# Shaping a minibinder against a Microbacterium DUF1499 protein

The target is a DUF1499 domain-containing protein from Microbacterium, and the sequence used may be one domain of it.

Target sequence: MSSEARQSAEVPGSPQDVAAKVEQALLAEKCTITQRFPEALAVNFTTRKTMLSWELEGQIVVSPGAAGSRIDLVLNTHHNRPVALMDGAKNAKSAKKLMEKITASL

Starting binder, 72 residues: HNERNEEIAYRIRRIIRILMTIKNRTEDRVEEIFESGDDSAEARREVRILVPLYHRLDGILEFLLRILLALQ

Predicted structure:
Amino acid sequence: MSSEARQSAEVPGSPQDVAAKVEQALLAEKCTITQRFPEALAVNFTTRKTMLSWELEGQIVVSPGAAGSRIDLVLNTHHNRPVALMDGAKNAKSAKKLMEKITASL
Amino acid sequence: HNERNEEIAYRIRRIIRILMTIKNRTEDRVEEIFESGDDSAEARREVRILVPLYHRLDGILEFLLRILLALQ
Repeated sequence: MSSEARQSAEVPGSPQDVAAKVEQALLAEKCTITQRFPEALAVNFTTRKTMLSWELEGQIVVSPGAAGSRIDLVLNTHHNRPVALMDGAKNAKSAKKLMEKITASL
Repeated sequence: HNERNEEIAYRIRRIIRILMTIKNRTEDRVEEIFESGDDSAEARREVRILVPLYHRLDGILEFLLRILLALQ
């Protein structure tokens, strides 16, 4: 069982415009950007710690897509924490919720 | 390797499905309260109940998943 969770979405707009809006959406969700890869339109980040969950490690890559752009999101259990059996399901739910909030903000 | 283990595993999977549903609804309700900004006494009391419930369900689910692995 893997802790990795992936989500993708096709959205209108150029990849550069979408990537900028995605970063704003991550900040609005109180994620912390840990590294930027501007030539790849990609960012690494951590999600906000809550009373229900620890921080997750994440990556988003924005690329050209059929509707204009494609957003690819990956979440993982933070590398400093052991992987639990429930992490696959928890991270999948978290990735789905985060992608929904990102796409709603565009 | 035996029919009892398969029957026990089937029953455990059903319990897991039910508890996952309850855990997800608990999480969604806590997040709904936080996103709405509701700071009433009723909302704070609800969070005080739901957060420990979430963590207890999470722990029970982890235990049940370990049992399923042992039955394989």

The site on the target combines two largely hydrophobic patches, Met51 to Ser53 and Ala84 to Met86, with a helical stretch bearing Asp87, Lys90, Lys93, Lys97 and Lys101. The binder faces it with two helices. Nothing here is measured: all structures and outcomes are computed predictions. Each round mutates the binder, starting from the best design so far.

## The hydrophobic patches and the lysines

Round 1. What happens with Phe34 to Tyr, Leu61 to Gln and Glu62 to Tyr? Phe34 rests on the target's Met51 and Leu61 on its Met86, while Glu62 hydrogen-bonds to its Leu85 and Met86 backbone.

Result: The trio is predicted to be harmful, and the binder cannot be placed reliably. Tyrosine may be too bulky to keep those backbone bonds.

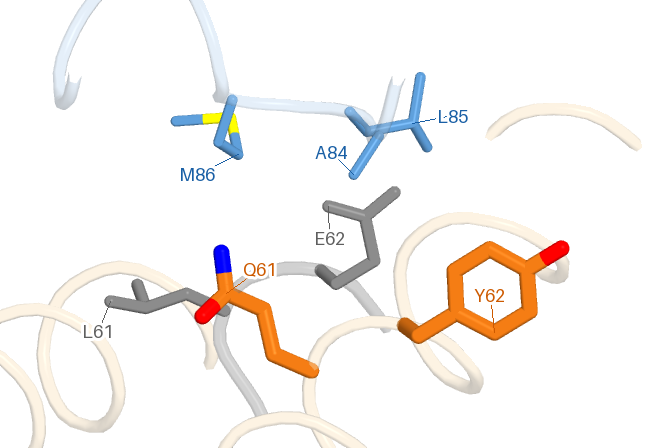
Glu62 to Tyr and Leu61 to Gln near the target's Ala84, Leu85 and Met86, with old side chains gray, new ones orange and target residues blue. The close-ups each come from a single predicted structure, whose polar contacts are dashed; a bond that most other predictions lack is treated as absent in the text.

Round 2. How about His55 to Phe, Leu61 to Ile, Glu62 to Arg and Leu65 to Tyr? His55 hydrogen-bonds to the target's Met51 backbone, and the other three meet its Leu85–Met86 patch.

Result: This variant comes out behind in the prediction, with an uncertain pose. Phenylalanine cannot hydrogen-bond and arginine is a poor acceptor, so both backbone attachments may suffer.

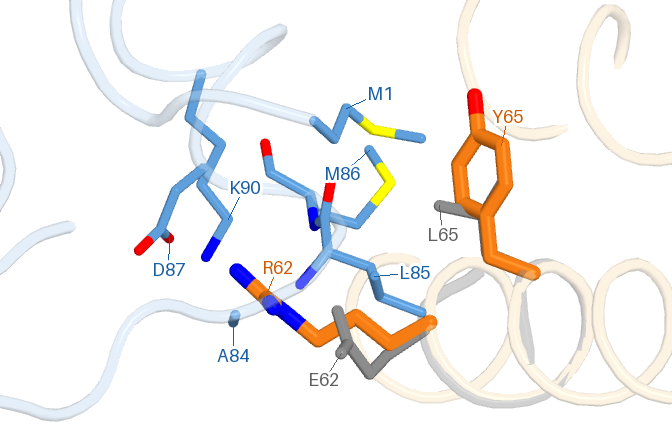
Glu62 to Arg and Leu65 to Tyr, overlaid on the earlier pose, near the target's Leu85, Met86 and Asp87.

Round 3. What do Asn24 to Arg, Glu35 to Ala and Leu69 to Thr do? The old residues respectively hydrogen-bond to the target's Lys93, form a salt bridge with its Lys101 and touch its Leu85.

Result: They are predicted to be harmful, leaving no dependable pose. Adding positive charge and removing an acid plausibly suits these lysines poorly.

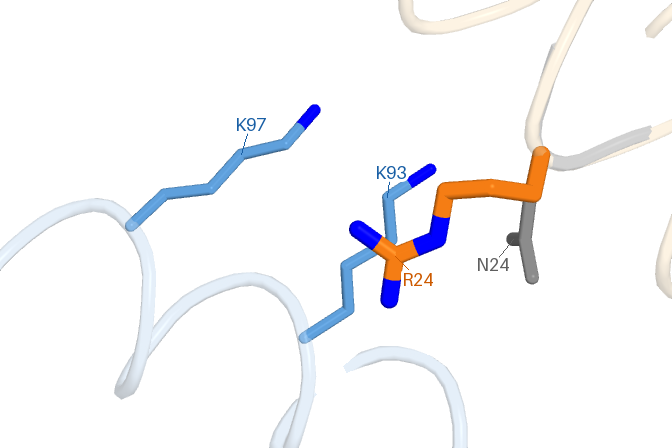
Asn24 to Arg, overlaid on the earlier pose, beside the target's Lys93 and Lys97.

Round 4. What of Glu27 to Asp, Phe34 to His and Arg66 to Val? Glu27 pairs with the target's Lys93 and touches its Leu52, Phe34 meets its Met51, and Arg66 its Leu85.

Result: The design comes out behind in the prediction. Its placement is unclear, so contacts cannot tell us why.

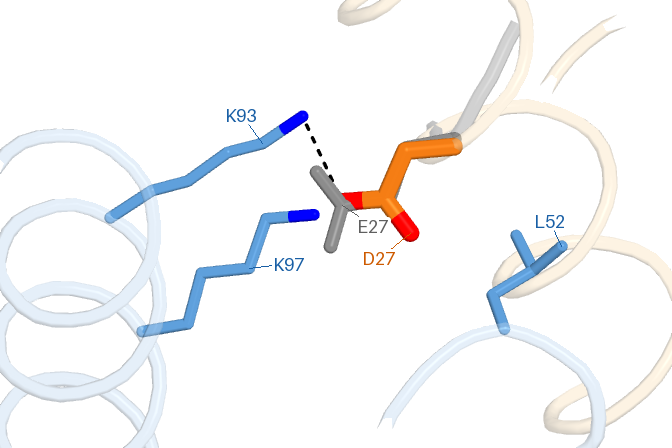
Glu27 to Asp near the target's Leu52, Lys93 and Lys97.

## The second helix, outside the contact surface

Round 5. Do Ala41 to Pro and Leu50 to Gly matter, given that neither residue steadily touches the target?

Result: The pair is predicted to be helpful and is carried forward. Neither new residue makes a steady contact, so the interface offers no explanation. Proline often suits the start of a helix, where position 41 sits, but its contribution is not isolated.

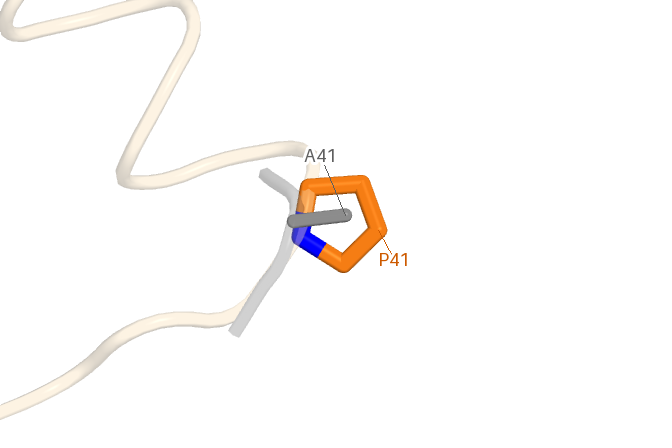
Ala41 to Pro, with no target residue close enough to draw.

## From the first helix across to the target's Met86

Round 6. What follows from Glu31 to Gln, Phe34 to Ile and Glu35 to Tyr? The glutamates pair with the target's Lys97 and Lys101, and Phe34 lies against its Met51.

Result: The prediction puts this variant behind, without a trustworthy pose. Neutralizing both acids may weaken attraction to the lysines.

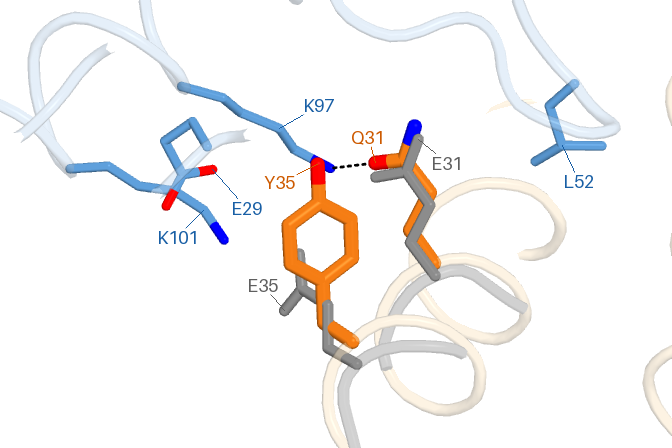
Glu31 to Gln and Glu35 to Tyr near the target's Leu52, Lys97 and Lys101.

Round 7. And Glu31 to Lys, Phe34 to Leu, Val51 to Ala and Leu65 to Ile? Glu31 pairs with the target's Lys97, Phe34 and Val51 cover its Met51, and Leu65 meets its Leu85 and Met86.

Result: These mutations are predicted to be very harmful, and the pose is unresolved. Lys31 would face a like charge, while smaller side chains may leave the target's Met51 exposed.

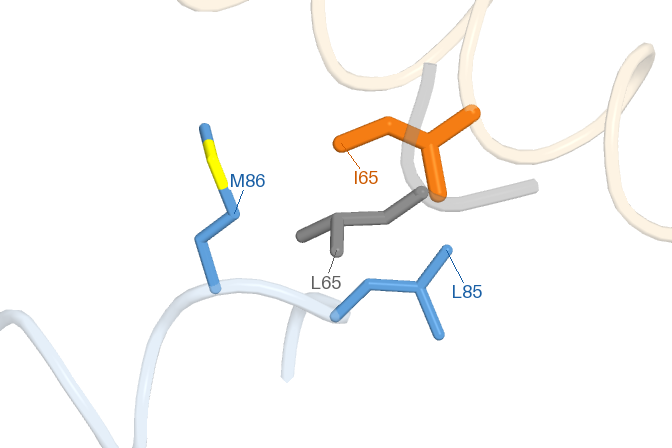
Leu65 to Ile beside the target's Leu85 and Met86.

Round 8. Where do Lys23 to Tyr, Asp58 to Tyr and Arg66 to Ala lead? Lys23 grazes the target's Met86 and Lys90, Asp58 forms a salt bridge with that lysine, and Arg66 leans on the target's Leu85.

Result: The design comes out far ahead in the prediction, and all three mutations stay. Both tyrosines lie against the target's Met86 and Lys90, and Tyr23 hydrogen-bonds to the lysine, which also gains a salt bridge with Glu27. Ala66 hardly reaches the target. Aromatic rings suit methionine and lysine's hydrocarbon stem, which probably outweighs the lost Asp58 pairing, though the three mutations share the credit.

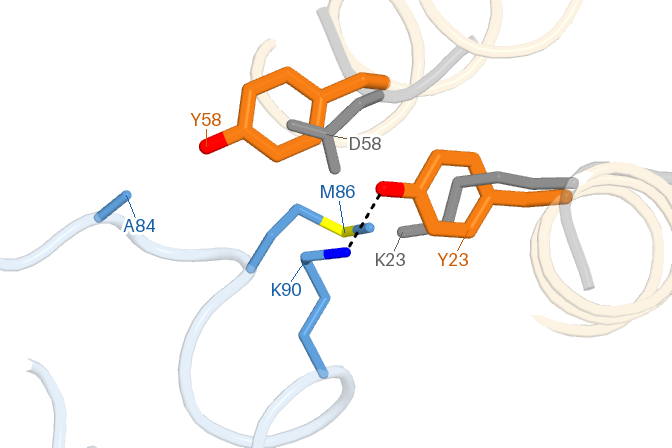
Asp58 to Tyr and Lys23 to Tyr around the target's Ala84, Met86 and Lys90.

Round 9. What about Met20 to Tyr, Glu31 to Met, Glu35 to Tyr and Leu61 to Phe? Met20 and Leu61 touch the target's Met86. Glu31 now hydrogen-bonds to the target's Thr50, and Glu35 pairs with its Arg48.

Result: The set is predicted to be very harmful. Phe61 stays on the target's Met86, but Tyr20 leaves it, and Tyr23 loses the target's Lys90. Met31 and Tyr35 give up the glutamates' polar bonds, which their nonpolar contacts apparently cannot replace.

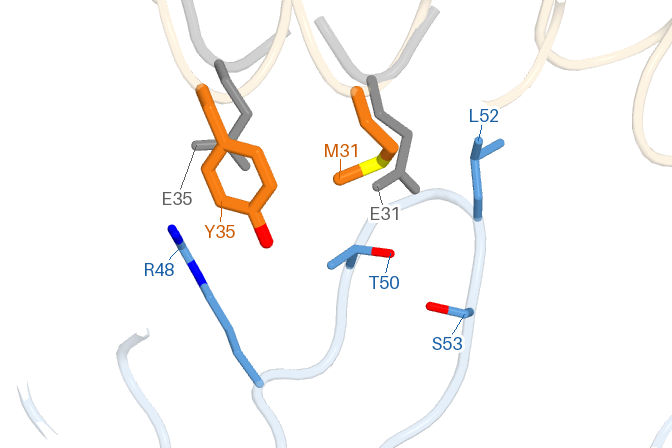
Glu31 to Met and Glu35 to Tyr near the target's Arg48, Thr50 and Leu52.

Round 10. How do Phe34 to Pro and Tyr58 to Phe fare? Phe34 contacts the target's Met51, and Tyr58 its Met86 and Lys90.

Result: They come out far behind in the prediction, with no reliable placement. Proline may distort the first helix, so we cannot pin this on the missing tyrosine hydroxyl.

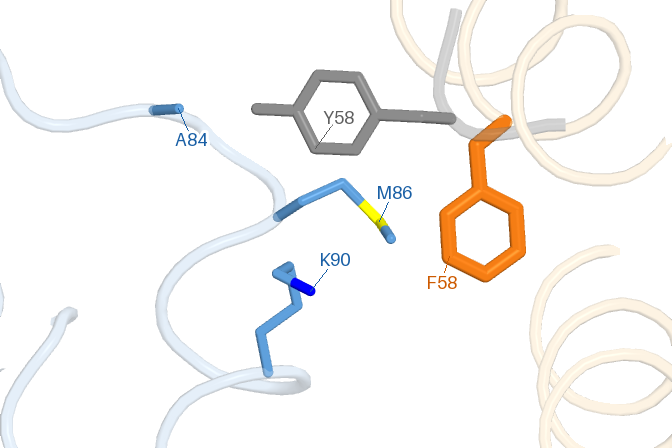
Tyr58 to Phe, overlaid on the earlier pose, near the target's Met86 and Lys90.

## Around the target's Leu52 and Lys90

Round 11. What comes of Glu27 to Lys, Tyr54 to Leu and Ala66 to Lys? Glu27 pairs with the target's Lys90 and Lys93, Tyr54 hydrogen-bonds to its Lys90 and Leu52 backbone, and Ala66 skims its Leu85.

Result: The combination is predicted to be very harmful, and its pose is doubtful. Lys27 may repel the target's lysines, and leucine cannot make Tyr54's hydrogen bonds.

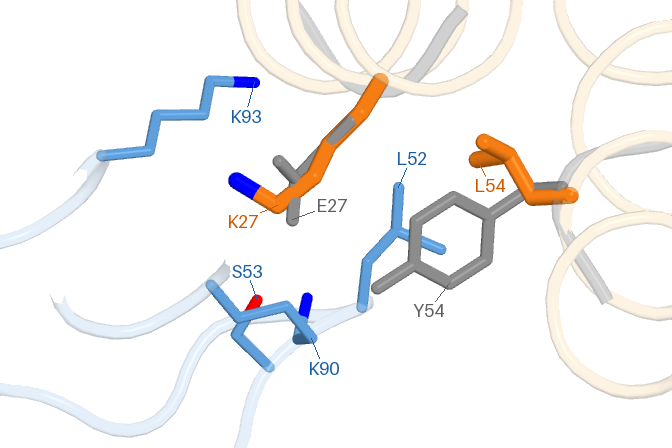
Glu27 to Lys and Tyr54 to Leu, overlaid on the earlier pose, near the target's Leu52, Lys90 and Lys93.

Round 12. What happens with Thr21 to Asp, Glu27 to Gly, Phe34 to Val and Glu62 to Asn? Thr21 has no steady contact. Glu27 bonds to the target's Ser53, Lys90 and Lys93, Phe34 covers its Met51, and Glu62 holds its Leu85–Met86 backbone.

Result: This variant comes out ahead in the prediction and becomes the best design so far. Asp21 stays clear of the target, Gly27 and Val34 only brush it, and Asn62 keeps the backbone bonds. Tyr23 loses the target's Lys90, but Val47 reaches its Met51, and Glu31 and Glu35 regain its Lys97 and Lys101. Smaller side chains may let the binder settle differently, and Glu27 is evidently dispensable here.

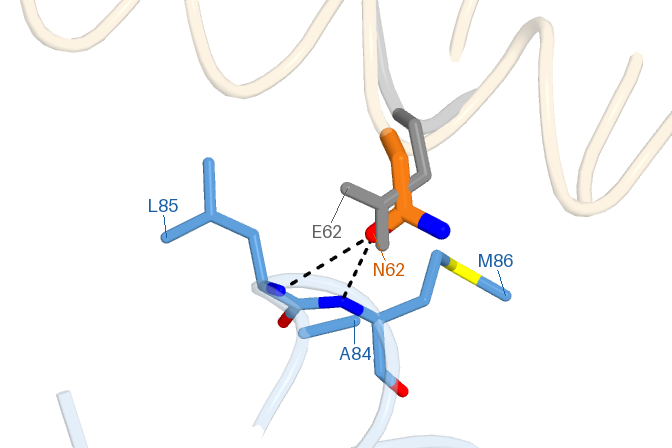
Glu62 to Asn beside the target's Ala84, Leu85 and Met86.

## The first helix, outside the contact surface

Round 13. Do Glu7 to Ile, Tyr10 to Arg and Arg11 to Tyr make a difference? None of the three has a steady target contact.

Result: They are predicted to be harmless, leaving the design about level, and are not kept. The new side chains also miss the target, which likely explains the indifference.

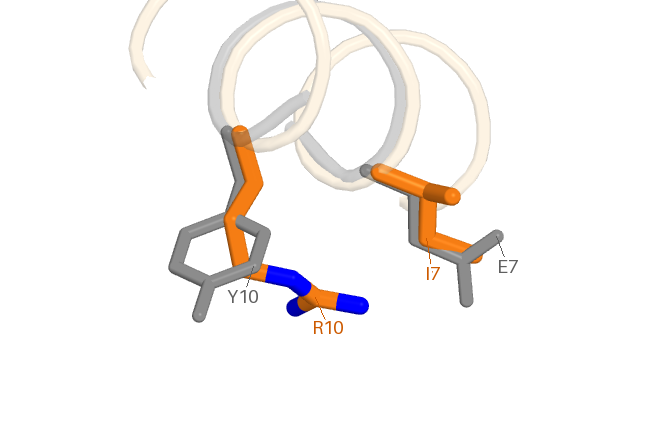
Glu7 to Ile and Tyr10 to Arg, with no target residue within drawing range.

## The middle of the interface

Round 14. What do Asn24 to Val and Tyr58 to His do? Asn24 lies against the target's Lys93 and hydrogen-bonds to it through the binder's backbone. Tyr58 covers the target's Met86 and Lys90 and now hydrogen-bonds to its Asp87.

Result: The pair falls far behind in the prediction. Val24 scarcely meets the target's Lys93, and His58 keeps only its Met86. The smaller ring probably cannot span the same surface.

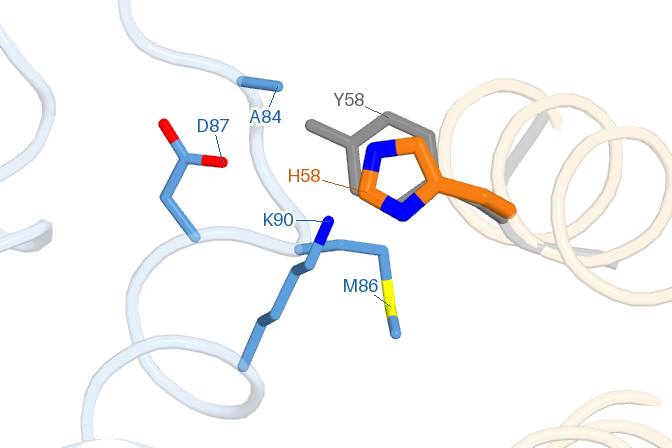
Tyr58 to His near the target's Met86, Asp87 and Lys90.

Round 15. How about Gly27 to Ile, Val34 to Ile and Tyr54 to Leu? Gly27 brushes the target's Leu52, Val34 its Met51, and Tyr54 spans its Leu52 and Lys90.

Result: The mutations are predicted to be very harmful, with no credible pose. Leu54 features in a large loss again, suggesting the ring matters, although Ile27 could also crowd the interface.

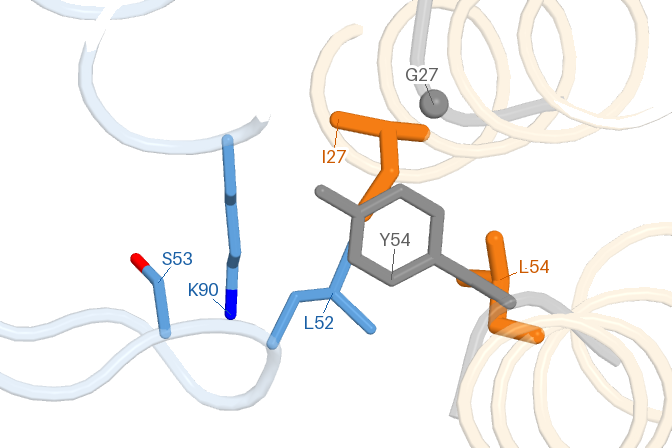
Tyr54 to Leu and Gly27 to Ile near the target's Leu52, Ser53 and Lys90.

Round 16. What of Glu31 to Lys, Tyr58 to Lys and Asn62 to Ser? Glu31 pairs with the target's Lys97, Tyr58 meets its Met86, Asp87 and Lys90, and Asn62 bonds to its Leu85–Met86 backbone.

Result: This design comes out far behind in the prediction and cannot be positioned with confidence. The new lysines would face like charges, and serine may be too short to reach the backbone.

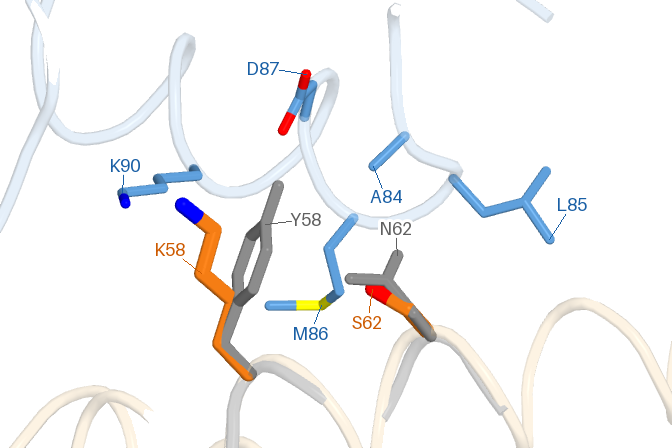
Tyr58 to Lys and Asn62 to Ser, overlaid on the earlier pose, near the target's Leu85, Met86, Asp87 and Lys90.

Round 17. What follows from Tyr23 to Ala, Asn62 to Asp and Leu65 to Ile? All three old residues touch the target's Met86, and Asn62 and Leu65 also engage its Leu85.

Result: The trio is predicted to be very harmful. Asp62 and Ile65 preserve their predecessors' contacts, but Ala23 loses the target. Asn24's bond to the target's Lys93, Tyr54's contact with its Lys90 and Tyr58's bond to its Asp87 also disappear. The missing ring at 23 is the likeliest cause, though it is not tested alone.

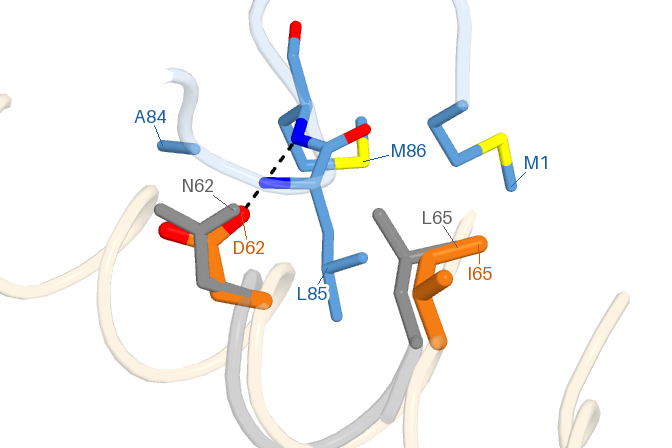
Asn62 to Asp and Leu65 to Ile beside the target's Ala84, Leu85 and Met86.

## What this target wants

The best design overall comes from round 12 and carries the mutations of rounds 5, 8 and 12. It comes out far ahead of the start in the prediction, with a confidently modelled interface.

Final binder: HNERNEEIAYRIRRIIRILMDIYNRTGDRVEEIVESGDDSPEARREVRIGVPLYHRLYGILNFLLAILLALQ

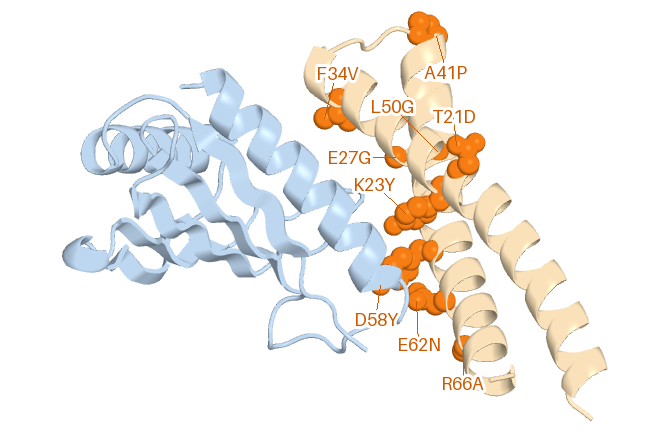
The whole final complex, with the target pale blue, the binder pale orange and side chains that differ from the start as orange spheres.

The predictions favor enclosing the target's Met86 with the binder's Met20, Tyr23, Tyr58, Leu61 and Leu65. Tyrosine suits position 58, where it also reaches the target's Asp87 and Lys90, and position 54, where it spans the target's Leu52 and Lys90. Val30, Val47 and Val51 supply compact nonpolar cover for the target's Met51–Leu52 loop.

They also favor hydrogen-bonding side chains facing the target's backbone, as His55 and Asn62 do. Asn24 and the acids Asp28, Glu31 and Glu35 complement the target's Lys93, Lys97 and Lys101, while small residues suffice at 27, 34 and 66.

Because every round changes several residues, the cautions are inferences. The predictions argue against placing positive charge opposite the target's lysines, removing the acids at 31 and 35, putting bulk at 62 or proline at 34, and shrinking the tyrosines at 23, 54 and 58.